# Varying an antibody Fv against HypC/HupF

The target is the bacterial hydrogenase assembly chaperone HypC/HupF: MCIAVPMKIVELNYPMAICEAKGVRREVNLMLLDESNVKVGDYVVVHVGTAIEVIREEEAKKIWELYEEIEALLEEG

The starting Fv, with its heavy (H:) and light (L:) chains each numbered sequentially, is: VH: QITLKESGPTLVKPTQTLTLTCTVSGFSLTKYYVNWIRQPPGKALEWLGVIDSIGGTAYNAAFMSRLTITKDNSKNQVVLTMNNMDPVDTATYYCARSSDPILDLYFAYWGQGTLVTVSS VL: DIQMTQSPSSLSASVGDRVTITCKASQDISIGVAWYQQKPGKAPKLLIYDADNLETGVPDRFSGSGYGTDFTFTISSLQPEDIATYFCQQDFSVLLTFGQGTKLEIK

This is the structural model for those sequences.
Amino acid sequence: MCIAVPMKIVELNYPMAICEAKGVRREVNLMLLDESNVKVGDYVVVHVGTAIEVIREEEAKKIWELYEEIEALLEEG
Amino acid sequence: QITLKESGPTLVKPTQTLTLTCTVSGFSLTKYYVNWIRQPPGKALEWLGVIDSIGGTAYNAAFMSRLTITKDNSKNQVVLTMNNMDPVDTATYYCARSSDPILDLYFAYWGQGTLVTVSS
Amino acid sequence: DIQMTQSPSSLSASVGDRVTITCKASQDISIGVAWYQQKPGKAPKLLIYDADNLETGVPDRFSGSGYGTDFTFTISSLQPEDIATYFCQQDFSVLLTFGQGTKLEIK
């Protein structure tokens, strides 16, 4: 299971951001991303407090749908 | 039933390396993260680090120069290795699991803890 | 890193009393607070997450509130089995930090 989590940037003070997913807010370090490529409203893939990639909203939704489906299957056994 | 249990030596001499094993049951290490947290006697808990479902790690910067977390998914074991132990490292060491494998950074499941004393 | 300053450090109350414990974060952490109970010689037990959500199986006399920097944990009517140390944890930053605890005693 990949632990990289899609989150939306809701506040930005580069290189730090506050990101949100599923009602949860986290402090996220954006230093691996180019400042010119990030803005509030963008979706990023977060690995252990650090954003590693900017992704589209539709990609973020698909990743979350996949995680929820896999989580349901793994909890069965 | 979800369980975590720490095992390893309870007495370690200064400068020695501590190795603790967390044995888990009732969940898969390929799905959930395991954290190591310690509590010096009478003091606050200190988060040490985490190993994720694919073996990625993150460590508290105060400890990262001497701390390694590894796992063996097939044995249901997570191993903490801490080098160069000092009497100030005397603490109860816990392994713990979050409630949700993806977002939660708070811990619903804890091992019983093991007290490690560092002294001559 | 984010410091969690808890008060009081200890407190003594009677059965049936309302008990209030506070945590103050060194920066705005939104709702990123959990509360734990720890009895002597035992692992912590999660009571509250996301500032005000009660963990499954926890009695409803326990509650939490707060946003930003100031967080409150309350026991509405203290019971004899509530003797323990209580502490908060922030989970806003990946470097998780804990309050120093409040030791609760029954007078």

Every structure and outcome here comes from computation, not from an experiment.

## The light chain at target R25 to E27

Round 1 tries L:F92Y in CDR-L3. The phenylalanine lies against target I18, R25, R26 and E27, and its backbone hydrogen-bonds to that of E27. The variant is a poorer predicted binder, so the start remains the working design. No reliable pose emerges, but tyrosine adds only a hydroxyl, which suggests that this spot lacks room or a polar partner for it.

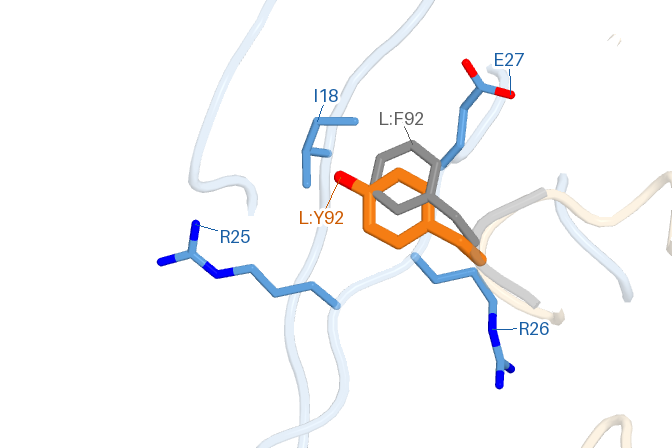
L:F92Y beside target I18, R25, R26 and E27, with the old side chain gray, the new one orange and target residues blue. Each close-up shows one of several predicted models, with close polar atoms joined by dashes; the text follows the consensus of the predictions, so the two can differ.

## The heavy chain at the target's N-terminus and helix

Round 2 combines H:I54M and H:I102M. H:I54 touches target M1, while H:I102, in CDR-H3, rests on V5 and the helical W64 and Y67. Predicted binding is about the same, and neither replacement is kept. H:M54 adds target C2 and H:M102 loses V5, so small effects may cancel.

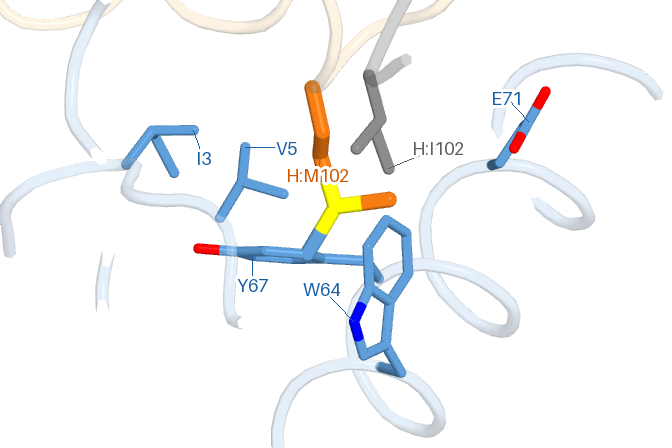
H:I102M with target I3, V5, W64, Y67 and E71.

## CDR-L1 and its neighbouring loops

Round 3 makes L:S30Y, where the serine only grazes target R25. This is a better predicted binder and becomes the working design. The tyrosine covers target I18 and R25 and hydrogen-bonds to E11, probably helping because it reaches surface that serine is too short to use.

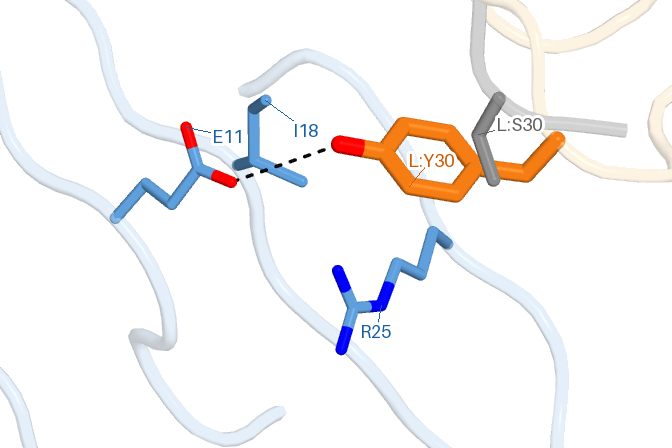
L:S30Y with target E11, I18 and R25.

In round 4, L:V94L lengthens a side chain that sits against target V48 and G49. The predicted binder is neither better nor poorer, so valine stays. Leucine keeps V48 but loses G49, while L:S93 settles against target E27, apparently an even trade.

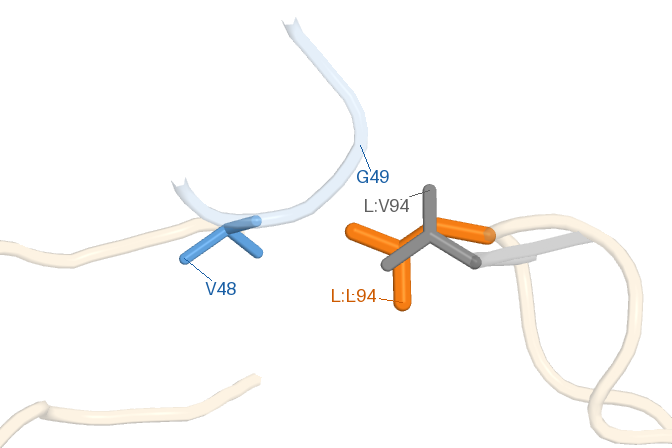
L:V94L with target V48 and G49.

Round 5 pairs L:Y30G with L:D50G. The tyrosine engages target E11, I18 and R25, and the aspartate brushes V24. A poorer predicted binder results, and both replacements are dropped. Neither glycine holds a steady contact, although H:D52 gains one with target C2. Losing the ring is the likelier cause, but the pair does not isolate it.

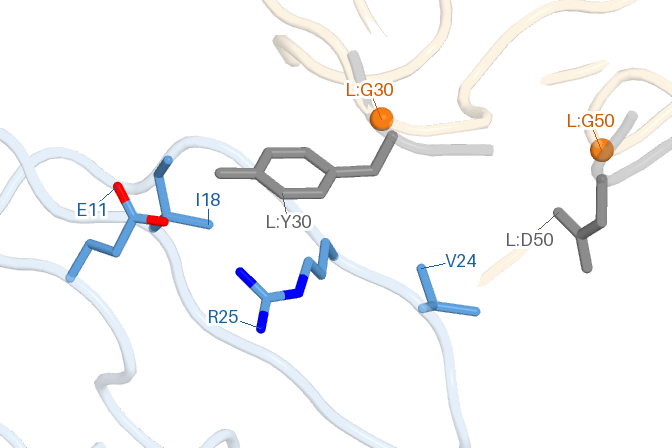
L:Y30G and L:D50G with target E11, I18, V24 and R25.

## The heavy loops and CDR-L3

Round 6 tests H:P101S, at a proline that only skims target I3 in the working design. It gives a comparable predicted binder, and proline stays. Serine just reaches target E71, and the acidic H:D100 is no longer close to that glutamate. Easing this repulsion seems to matter little.

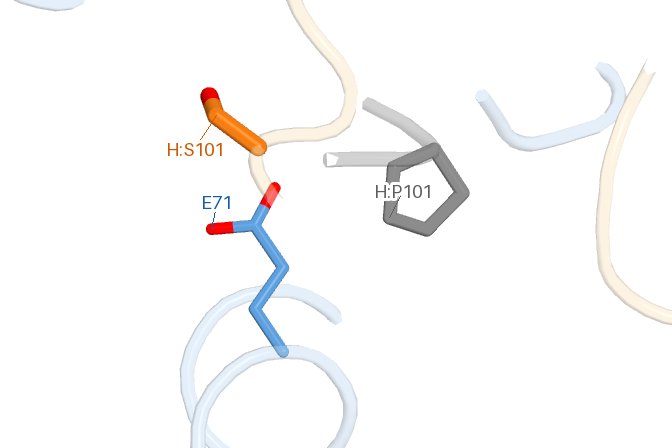
H:P101S near target E71, with the old binder laid onto the new pose.

Round 7 brings H:K31S and H:D52S. The lysine has no steady contact in the working design, whereas the aspartate lies against target H47 and hydrogen-bonds to it. The variant is a far poorer predicted binder and is discarded. It cannot be placed with confidence, so any explanation is tentative, but serine may be too short to hold the histidine.

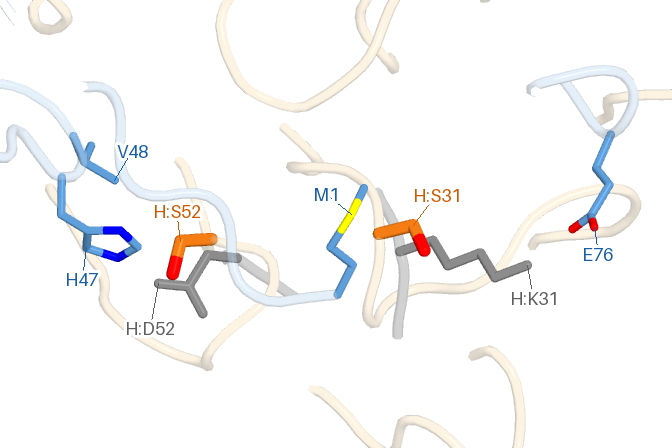
H:D52S and H:K31S with target M1, H47, V48 and E76, with the variant laid onto the earlier design's pose.

Round 8 joins H:D52L, at the partner of target H47, with L:F92Y, at the ring over I18 and R25 to E27. Together they make a much poorer predicted binder, which is not kept. Its pose is uncertain. Leucine's side chain cannot hydrogen-bond to histidine, which may add to the cost that L:F92Y shows alone.

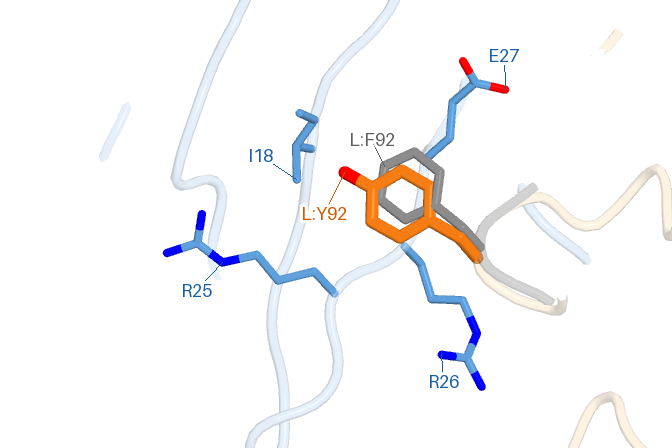
L:F92Y with target I18, R25, R26 and E27, with the variant laid onto the earlier design's pose.

In round 9, H:P101E replaces the proline near target I3, and L:F92N replaces the ring over I18 and R25 to E27. This is a far poorer predicted binder, and the working design stands. Without a dependable pose, chemistry offers only hypotheses: asparagine gives up a broad nonpolar face, and glutamate may be repelled by target E71.

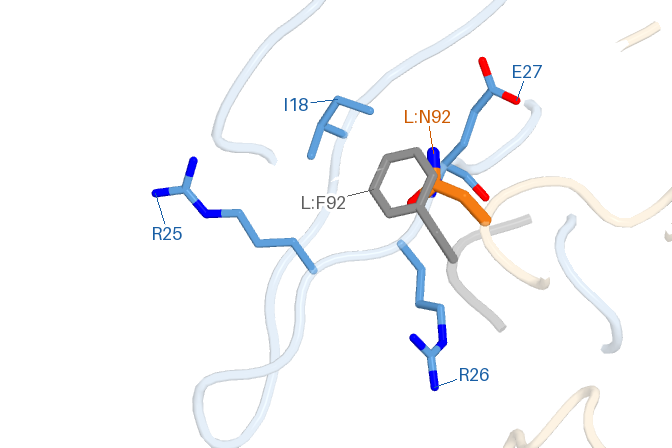
L:F92N with target I18, R25, R26 and E27.

Round 10 couples H:L103K with L:F92Y at that same ring. The leucine nestles against target V5, K22 and W64, and its backbone hydrogen-bonds to R26. The pair yields a much poorer predicted binder and is set aside. No trustworthy pose results. Burying a charge in a largely nonpolar site near target K22 and R26 plausibly compounds the tyrosine's penalty.

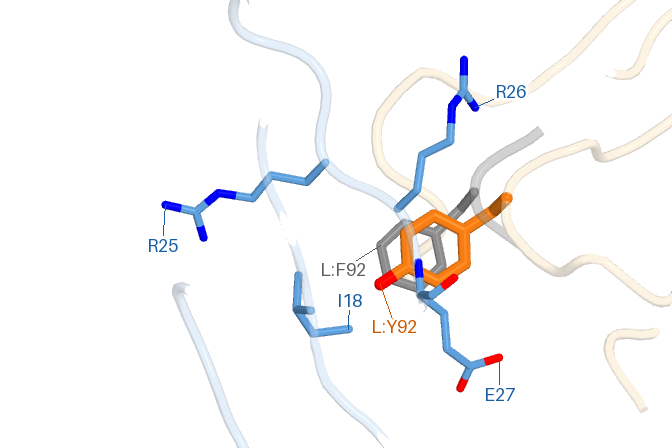
L:F92Y among target I18, R25, R26 and E27.

Round 11 tries H:F27L and L:D91T. H:F27 has no lasting target contact, and L:D91 hydrogen-bonds to target R26 through its backbone. Predicted binding hardly moves, and neither replacement is adopted. H:L27 also stays clear of the target, and L:T91 keeps the bond, presumably because a backbone interaction can survive a change of side chain.

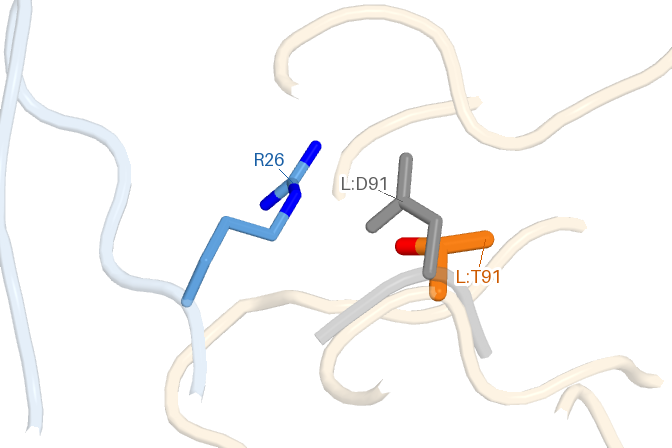
L:D91T with target R26.

## Around target G23

Round 12 combines H:K31S, at the lysine without a steady contact, and L:I31N, at an isoleucine that grazes target G23. The result is a better predicted binder, and both replacements carry forward. L:N31 hydrogen-bonds to the backbone of G23, and L:D91 gains a salt bridge with target R26. H:S31 remains unengaged, and H:I54 loses contact with target C2.

Glycine leaves its backbone accessible, so the asparagine amide is a plausible source of the gain, though it is not tested alone. That H:K31S is tolerated here also points toward H:D52S as the problem in round 7.

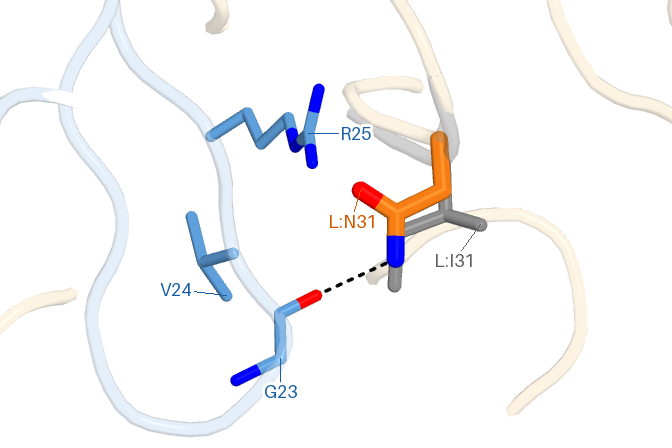
L:I31N with target G23, V24 and R25.

## CDR-H3 at the target's N-terminus

Round 13 introduces H:S98W and H:P101N. The serine makes no consistent contact, and the proline now brushes target M1 and C2. A better predicted binder emerges and becomes the working design. H:W98 lies against C2, while H:N101 only skims M1. Nearby, H:Y32 meets M1, and H:Y33 leaves target I3 to pack against and hydrogen-bond with H47. H:D52 loses its own bond to H47, and H:D100 is no longer near target E71.

The large indole may fill unused space and shift its neighbours, but the credit cannot be divided between the two replacements.

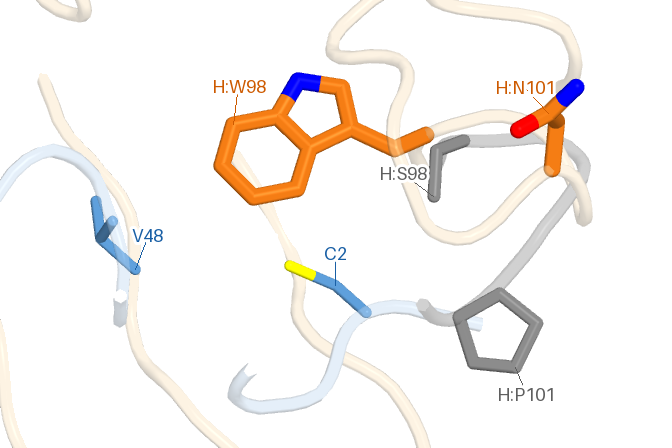
H:S98W and H:P101N with target C2 and V48, with the old binder laid onto the new pose.

## CDR-L1 at target I18 and R25

Round 14 makes L:Y30D. In the working design the tyrosine rests on target I18 and R25, now without its bond to E11. Aspartate gives a far poorer predicted binder, so tyrosine stays. L:D30 still touches R25 and forms a salt bridge with it, but loses I18, and L:N31 loses its bond to target G23. H:Y33 moves a hydrogen bond from the backbone of target C2 to that of I3, and H:D52 regains its bond to H47.

An added salt bridge apparently cannot replace the ring's coverage, a reading that also fits serine and glycine at this position.

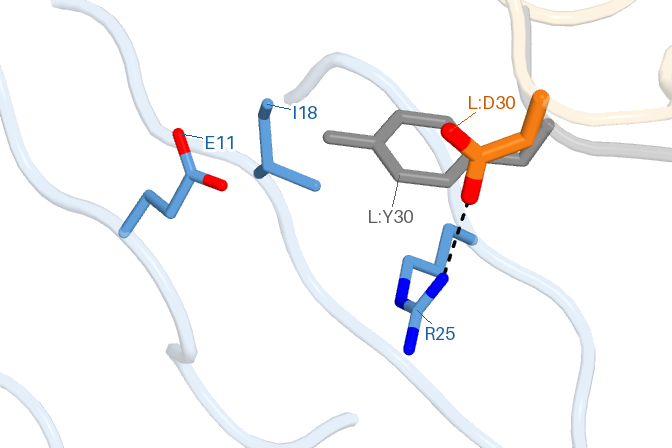
L:Y30D with target E11, I18 and R25.

## The heavy chain's rim

Round 15 tests H:S31T and H:A58S, at residues in glancing contact with target M1 and V48, respectively. The variant is a similar predicted binder and is not carried forward. Threonine grazes M1 and I3, and serine grazes V48, contacts probably too slight to matter.

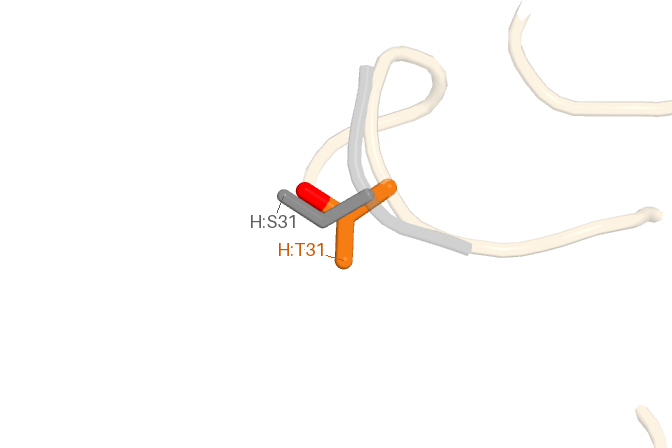
H:S31T, with no target residue close enough to be drawn.

## The whole interface

The best design is that of round 13, a far better predicted binder than the start, with a confidently modelled interface. It carries H:K31S, H:S98W, H:P101N, L:S30Y and L:I31N: VH: QITLKESGPTLVKPTQTLTLTCTVSGFSLTSYYVNWIRQPPGKALEWLGVIDSIGGTAYNAAFMSRLTITKDNSKNQVVLTMNNMDPVDTATYYCARWSDNILDLYFAYWGQGTLVTVSS VL: DIQMTQSPSSLSASVGDRVTITCKASQDIYNGVAWYQQKPGKAPKLLIYDADNLETGVPDRFSGSGYGTDFTFTISSLQPEDIATYFCQQDFSVLLTFGQGTKLEIK

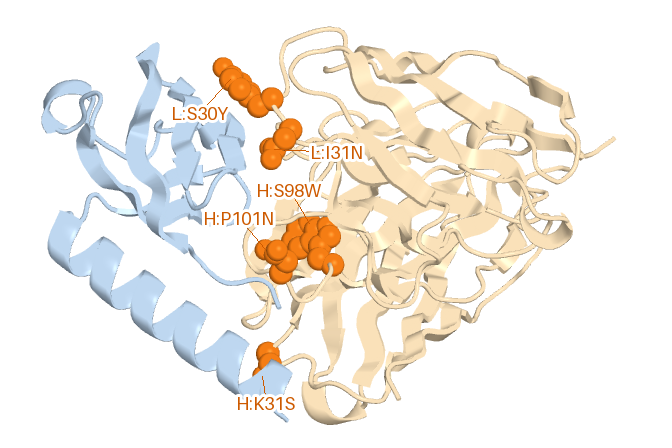
The final complex, with the target pale blue, the binder pale orange and side chains that differ from the start as orange spheres.

On the light chain, the predictions favor aromatic rings over target I18 and R25: tyrosine at L:30 and phenylalanine at L:92. Polar contacts surround them, with L:N31 bonding to the backbone of target G23, L:D91 pairing with R26 and L:S93 bonding to E27.

On the heavy chain, they favor nonpolar side chains at H:102 and H:103 against target V5 and W64, with H:Y33 and H:D52 beside H47. Tryptophan at H:98, against target C2, is favored together with asparagine at H:101. Conservative replacements at H:31, H:58 and L:94 make little predicted difference.

The predictions argue against a small or acidic residue at L:30 and against even an added hydroxyl at L:92. Less certainly, because the evidence comes from paired replacements, they also discourage asparagine at L:92, serine or leucine at H:52, glutamate at H:101 and lysine at H:103.